# Swaps in a minibinder against an SRPBCC domain-containing protein

Target, an SRPBCC domain-containing protein: MTTRPTGLTKDAGWQVGVSRTLPIDVGAAWDYLLSPAGLAHWLGDGVPTPLEKGITYKTTAGTTGQIRSLHPRDRVRLTWRPPGRRQDAIVQLVLQSTATGCSVRFHSDRLTSQREREAMRAHWRNVLDRLTVAISSDDT

Starting binder: SEEKLEAVIELLKGMNPFTVDYVLYLLEGYKDKDIVARAERWYRENKGKLAEPMDDEEPDMAKDYNAVKDVLDQ

Folding the sequences together gives this model.
Amino acid sequence: MTTRPTGLTKDAGWQVGVSRTLPIDVGAAWDYLLSPAGLAHWLGDGVPTPLEKGITYKTTAGTTGQIRSLHPRDRVRLTWRPPGRRQDAIVQLVLQSTATGCSVRFHSDRLTSQREREAMRAHWRNVLDRLTVAISSDDT
Amino acid sequence: SEEKLEAVIELLKGMNPFTVDYVLYLLEGYKDKDIVARAERWYRENKGKLAEPMDDEEPDMAKDYNAVKDVLDQ
Repeated sequence: MTTRPTGLTKDAGWQVGVSRTLPIDVGAAWDYLLSPAGLAHWLGDGVPTPLEKGITYKTTAGTTGQIRSLHPRDRVRLTWRPPGRRQDAIVQLVLQSTATGCSVRFHSDRLTSQREREAMRAHWRNVLDRLTVAISSDDT
Repeated sequence: SEEKLEAVIELLKGMNPFTVDYVLYLLEGYKDKDIVARAERWYRENKGKLAEPMDDEEPDMAKDYNAVKDVLDQ
């Protein structure tokens, strides 16, 4: 008897997220991740800044979407449609202050298949790996 | 309905804050607005008591959401 596949919600499609604690406080993490440099790592180039609820965006790579909610130093949620995708997915960035820094989670939902879920999981791991290096290398 | 809220809260107690936040986000459209608002209030009041997220842990948040939704749906 098979159980429900990993990552499949009862009624909201496939989802995946990856988190990591970074050795910076939540305010610094937020400011960086929402800056053009940070956005280039996880969303793309050409995103208008500062982000606000309701703003639409189109990256230089052709990804489009809209900021659905934004809570400073807490989270941002946006619709996300790269070239070739027929429906919007949802991307969410969530921060949690921790005893040693700030835990950062990137999350995708409304994904359409297990294959897309695995692709997005790999993508978010790569994003977090790059952010970890960038923050560690910039420790001055 | 009180019994149902208590069952939901018991499930939430076993989750980290990222998971609870995601579960409650998916419930924003749920028909019983009162039970969702009460669960959200519980989270705001109790978030600091939940376990911190662990690095590189990839919990199946869909499994957690589905369990809560099953309680809510009967």

All structures and binding outcomes here are computer predictions, not measurements.

## Ala39Leu/Asn66Asp

Binder Ala39, in helix 3, has no lasting target contact. Asn66, in helix 4, lies against target Thr9 and Lys10 and hydrogen-bonds to the backbone of Leu8 and Lys10. Once both swaps are made, the binder is predicted to grip more tightly than the starting design. This candidate becomes the reference, the design on which further swaps are made and judged.

Asp66 stays beside Thr9 and Lys10 and adds a salt bridge to target Arg4, while Leu39 remains off the interface. An acid plausibly suits this basic loop, though neither swap is tested alone.

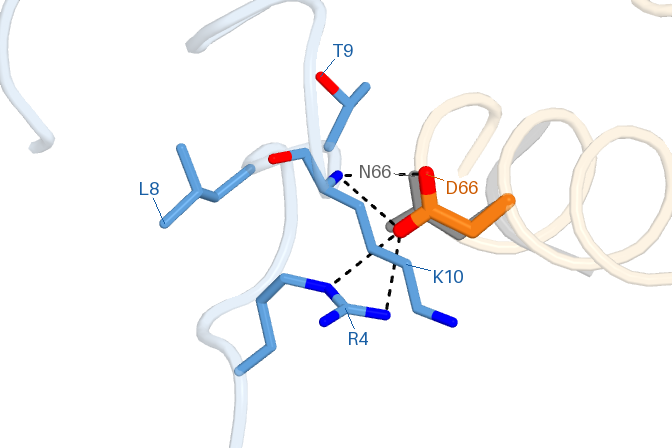
Asn66Asp beside target Arg4, Thr9 and Lys10, with the old side chain gray, the new one orange and target residues blue. The close-ups each come from a single predicted structure, whose polar contacts are dashed; the text follows the consensus of the predictions, so the two can differ.

## Tyr22Ser

Binder Tyr22, in helix 2, rests against target Gln15, His107 and Asp109, hydrogen-bonding to the last. The swap sharply lowers predicted affinity, so Tyr22 stays.

Ser22 only grazes target Gln92 and His107. Its neighbors pick up contacts, but these apparently cannot replace the ring's broad surface and the reach of its hydroxyl.

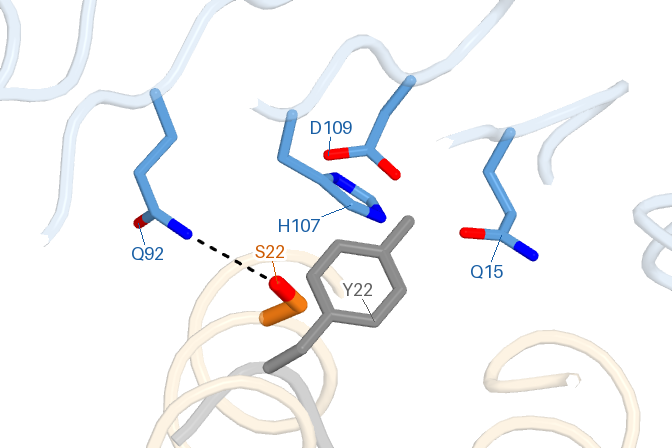
Tyr22Ser with target Gln15, Gln92, His107 and Asp109.

## Asp21Asn

Binder Asp21, in helix 2, forms a salt bridge with target Arg75. From what the model says, Asp21Asn likely enhances binding, and it joins the reference.

Asn21 hydrogen-bonds to target Arg75 and Gln92 and touches Val94, while binder Lys47 gains a salt bridge to target Asp74. A neutral amide may be easier than a charge to bury beside valine.

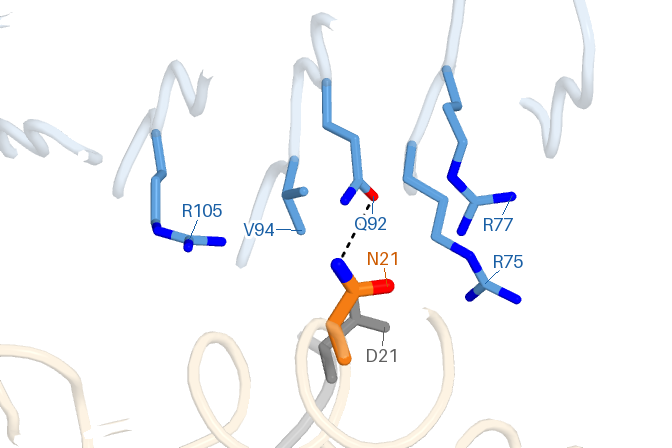
Asp21Asn with target Arg75, Gln92 and Val94.

## Phe18Thr/Tyr65Asn

Binder Phe18, in helix 2, lies across the target's strands at Ser19, Val94, Leu95, Gln96, Ser103 and Arg105. Tyr65, in helix 4, touches and hydrogen-bonds to target Asp11. With these swaps, affinity is expected to fall steeply, and the reference stands.

The model cannot place either new residue reliably. Removing two rings probably costs much packing, but their shares cannot be separated.

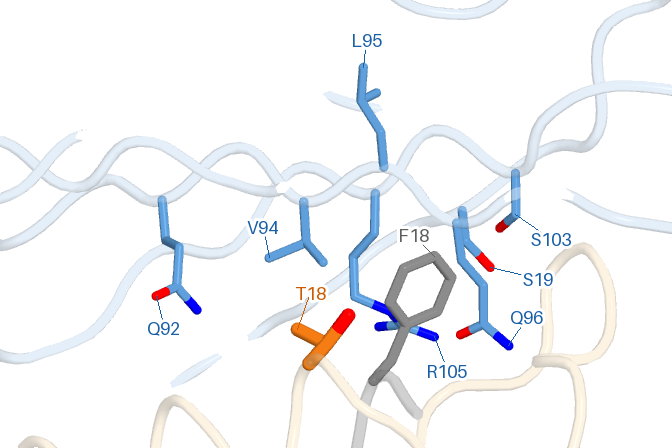
Phe18Thr with target Ser19, Val94, Gln96, Ser103 and Arg105.

## Leu26Tyr/Asp55Gln

Binder Leu26, in helix 2, just brushes target Ala12. Asp55, in the loop after helix 3, contacts target Arg20 and hydrogen-bonds to Thr21. Once swapped, the binder is predicted to hold far more loosely than the reference, so neither change is kept.

Tyr26 reaches target Ala12 and hydrogen-bonds to Asp109, which loses its bonds to binder Tyr22 and Tyr25. Gln55 still bonds to Thr21 but leaves Arg20. Competition for Asp109 or the loss of an acid near arginine could be responsible.

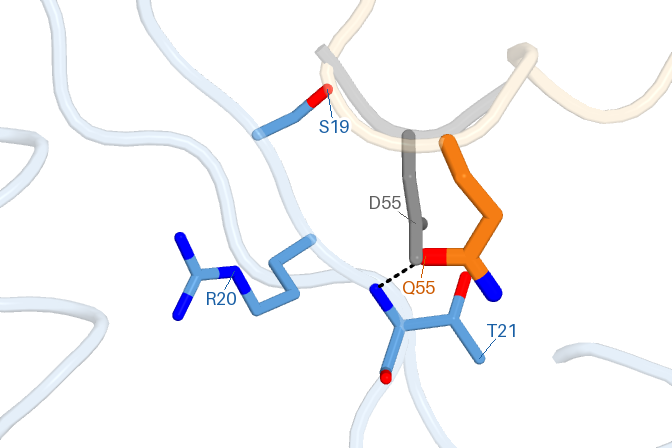
Asp55Gln with target Ser19, Arg20 and Thr21.

## Leu26Lys/Glu28Asp

In binder helix 2, Leu26 skims target Ala12 and Glu28 pairs with target Arg77. These swaps leave computed affinity about unchanged, and the reference stays.

Asp28 keeps the Arg77 salt bridge and Lys26 forms one with target Asp109, but binder Asn21, Tyr22 and Tyr65 lose hydrogen bonds. The gains and losses may cancel.

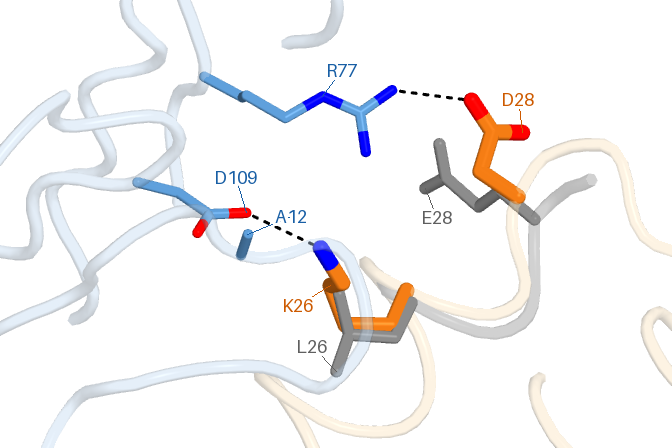
Leu26Lys/Glu28Asp with target Ala12, Arg77 and Asp109.

## Glu40Arg/Glu52Asp

Binder Glu40, in helix 3, forms a salt bridge with target Arg75. Loop residue Glu52 touches target Thr98 and hydrogen-bonds to the Ala99 backbone. According to the model, this candidate likely binds much as the reference does, and it is not adopted.

Asp52 preserves both contacts, while Arg40 puts a positive charge near Arg75. Tolerance of that reversal suggests the Glu40 bridge contributes little.

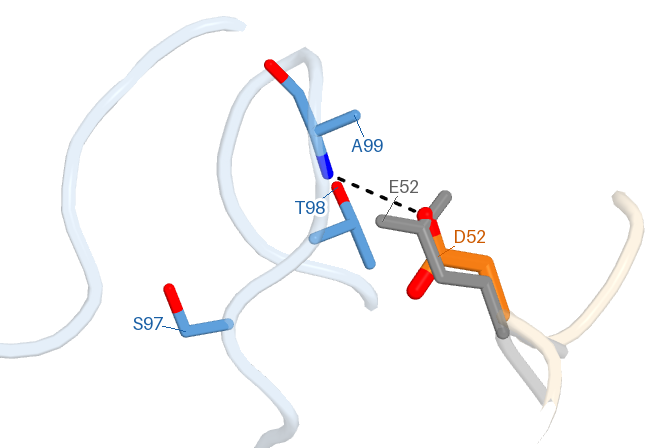
Glu52Asp with target Ser97, Thr98 and Ala99.

## Glu40Ser/Pro53Ser

Binder Glu40 pairs with target Arg75, and Pro53, in the loop, leans on target Gln96. With serine at both positions, predicted affinity decreases, and the reference is retained.

Ser40 loses touch with the target, while Ser53 hydrogen-bonds to Gln96. Since position 40 seems tolerant, a loop loosened by losing proline is a reasonable, unproven explanation.

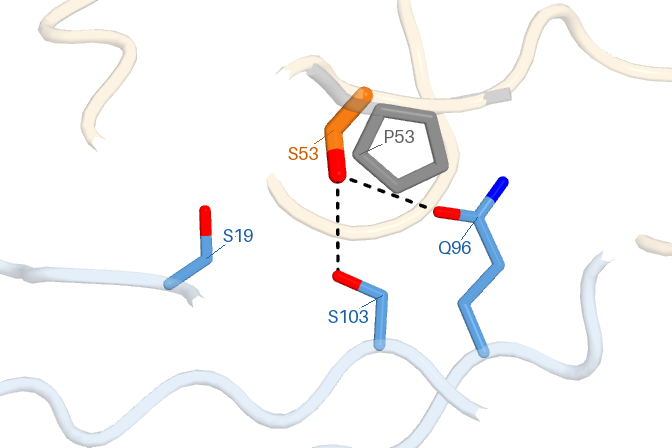
Pro53Ser with target Ser19, Gln96 and Ser103.

## Phe18Gln/Glu40Trp

Binder Phe18 covers the target patch around Val94 and Ser103, and Glu40 bridges to target Arg75. Once these swaps are made, the modelled grip is far looser than the reference's, and both are dropped.

Gln18 hydrogen-bonds to target Ser19, Ser103 and the Val94 backbone but packs against less of the patch. Trp40 rests on Arg75, which loses its bond to binder Asn21. Polar bonds seem a poor substitute for the phenyl ring, although tryptophan may share the blame.

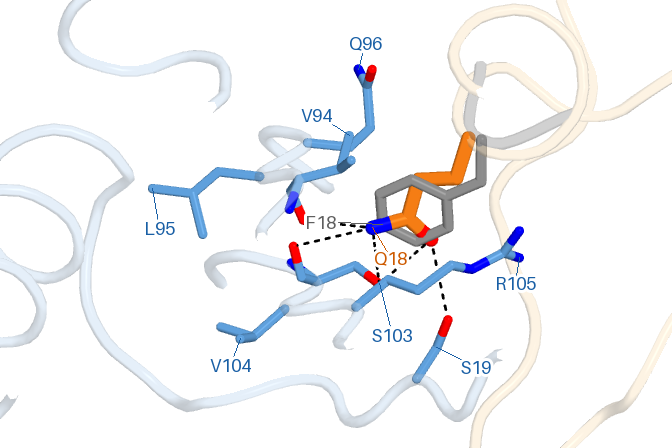
Phe18Gln with target Ser19, Val94, Gln96, Ser103 and Arg105.

## Asn21His/Arg44Glu

Binder Asn21 hydrogen-bonds to target Arg75 and Gln92 and touches Val94. Arg44, in helix 3, has no persistent target partner. Together the swaps raise predicted affinity, making this candidate the reference.

His21 keeps the Gln92 and Val94 contacts, and Glu44 engages Arg75 through a salt bridge, despite lying near target Asp74. The pair may divide the work, with the ring covering valine and the acid answering arginine, but neither can be credited alone.

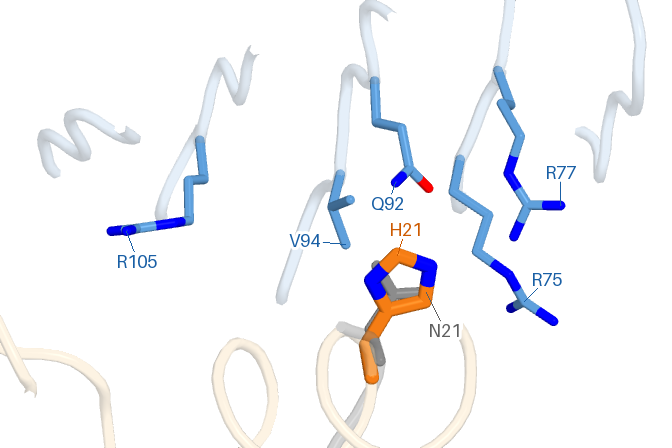
Asn21His with target Arg75, Gln92 and Val94.

## Glu28Asp/Glu57Pro

Binder Glu28 pairs with target Arg77, while Glu57, in the loop, hardly reaches target Arg105. The model indicates that these swaps likely diminish binding greatly, so the reference holds.

Neither new residue keeps a target contact. Asp28 reaches Arg77 in the Leu26Lys/Glu28Asp candidate, so its shortness is an incomplete explanation. Proline may also reshape the loop, where binder Glu58 finds new partners in target Gly17 and Arg105.

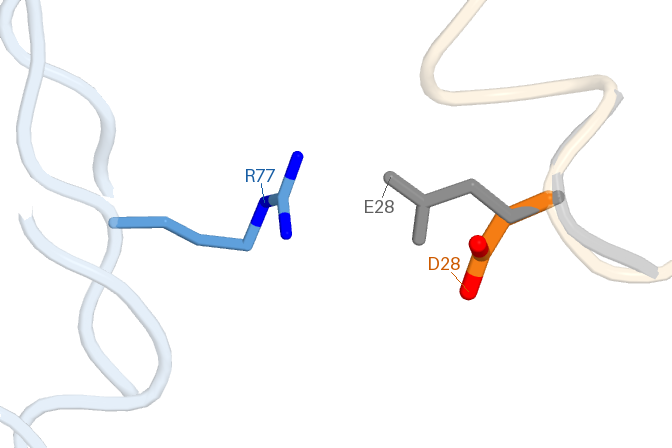
Glu28Asp with target Arg77.

## Tyr25Trp

Binder Tyr25, in helix 2, sits against target Arg77, Gln92 and Asp109 and hydrogen-bonds to Asp109. With tryptophan here, affinity is expected to drop sharply, and tyrosine is kept.

Trp25 adds contact with target Ile90 but lacks the Asp109 bond. Binder His21 also loses its bond to Gln92, and Met61 its contact with target His107. The larger ring probably disturbs the fit while giving up a useful hydroxyl.

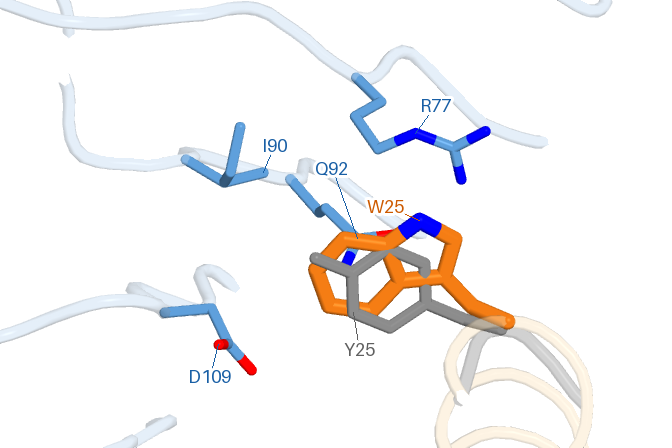
Tyr25Trp with target Arg77, Ile90, Gln92 and Asp109.

## Asp66Asn/Gln74Ala

Binder Asp66 now forms salt bridges with target Arg4 and Lys10, while the binder's C-terminal Gln74 makes no stable contact. Once both are swapped, the binder is predicted to grip far more loosely, leaving the reference in place.

Asn66 touches Lys10 and bonds to its backbone but cannot form the salt bridges, and Ala74 stays unengaged. The lost charge is the likelier cause, consistent with Ala39Leu/Asn66Asp.

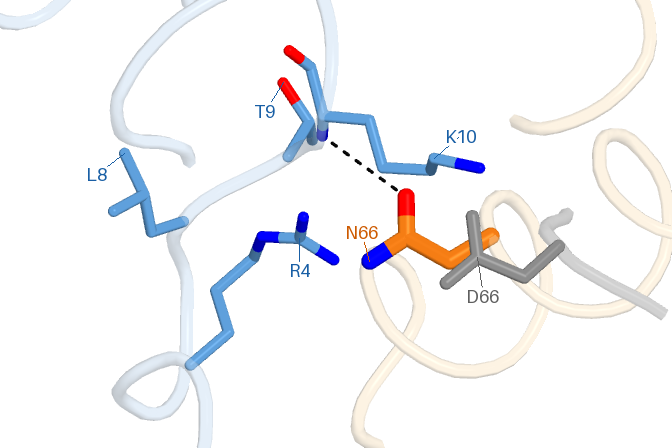
Asp66Asn with target Arg4, Thr9 and Lys10.

## His21Phe/Glu52His

Binder His21 bonds to target Gln92 and touches Val94, while Glu52 holds target Thr98 and the Ala99 backbone. These swaps greatly lower computed affinity and are not carried forward.

Phe21 lies against target Arg75, Gln92 and Val94, and His52 against Gln96 and Thr98. Each loses its predecessor's hydrogen bond, suggesting that packing alone is insufficient at one or both sites.

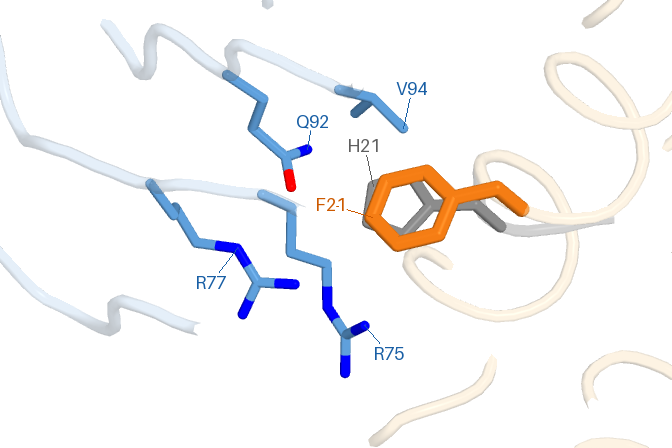
His21Phe with target Arg75, Gln92 and Val94.

## Pro53Leu/Asp55Glu

Binder Pro53 now rests on target Ser103, and Asp55 contacts target Arg20 and bonds to the backbone and side chain of Thr21. From what the model says, the pair likely weakens binding, so the reference remains.

Leu53 only grazes target Ser19 and Arg105. Glu55 gains a salt bridge to Arg20 but abandons Thr21, and binder Glu52 loses its bond to target Ala99. The longer side chains may shift the loop out of position.

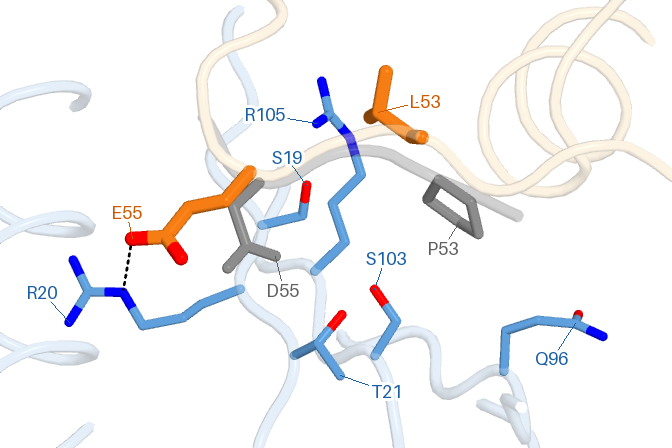
Pro53Leu/Asp55Glu with target Ser19, Arg20, Thr21, Ser103 and Arg105.

## Phe18Tyr/Glu52Asp

Binder Phe18 occupies the target patch that includes Leu95 and Ser103, and Glu52 meets target Thr98 and Ala99. With these swaps, affinity is predicted to decrease, and neither is adopted.

Tyr18 hydrogen-bonds to Ser103 but loses Leu95, while Asp52 keeps the old contacts. Because Glu52Asp appears harmless alongside Glu40Arg, suspicion falls on the added hydroxyl, which may displace the ring or be costly to bury.

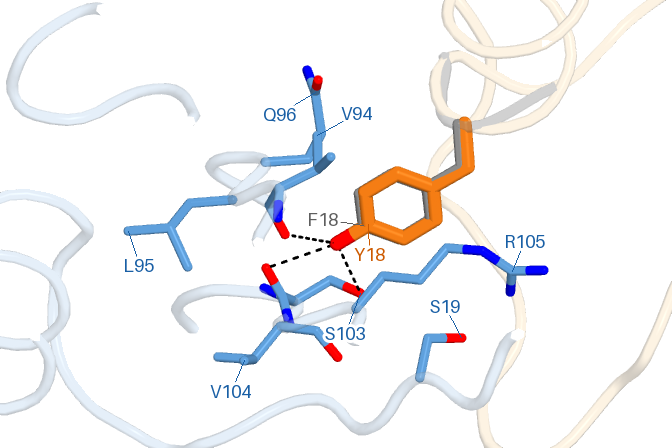
Phe18Tyr with target Val94, Leu95, Ser103 and Arg105.

## Glu52Ala/Pro53Ala

Binder Glu52 and Pro53 hold the loop against target Thr98, Ala99 and Ser103. Once both become alanine, the modelled grip is much looser, and the reference is unchanged.

Neither alanine maintains contact with the target. The loop probably loses both reach and stiffness, though the two effects are not separated.

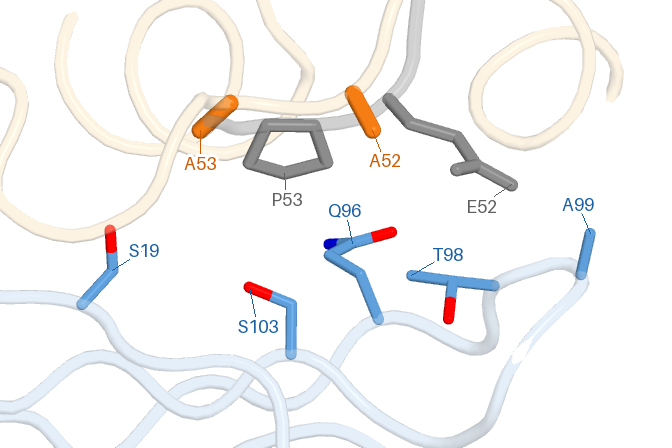
Glu52Ala/Pro53Ala with target Thr98, Ala99 and Ser103.

## Asp21His/Ala39Leu/Arg44Glu/Asn66Asp

The best design overall is the reference established by Asn21His/Arg44Glu. It carries these four changes from the start and is predicted to bind far better, with a confidently modelled interface.

Final binder: SEEKLEAVIELLKGMNPFTVHYVLYLLEGYKDKDIVARLERWYEENKGKLAEPMDDEEPDMAKDYDAVKDVLDQ

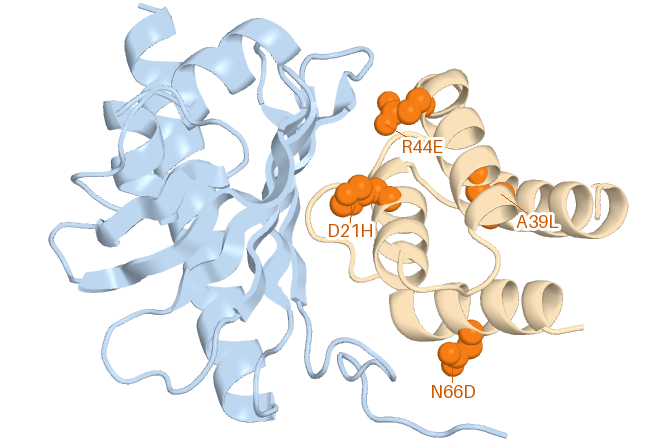
The final complex, with the target pale blue, the binder pale orange and side chains that differ from the start as orange spheres.

## What the target wants from a binder

The predictions favor aromatic residues on binder helix 2 facing the target's strands: Phe18 on the patch around Val94, and Tyr22 and Tyr25 bonding to Asp109. Position 21 does best with a side chain such as histidine or asparagine that touches target Val94 and hydrogen-bonds to Gln92.

Around this center, they favor acids facing the target's basic residues: Asp66 at Arg4 and Lys10, Glu28 at Arg77, and Glu44 at Arg75. In the binder's loop, they favor glutamate or aspartate at 52, proline at 53, and Asp55 bonded to target Thr21. Most of these preferences come from paired swaps and are less certain individually.

The predictions argue against shrinking Tyr22 to serine, enlarging Tyr25 to tryptophan, adding polar groups at 18, neutralizing Asp66 or stripping the loop to alanine. A new hydrogen bond or salt bridge is no guarantee of better predicted binding, especially when it displaces existing contacts.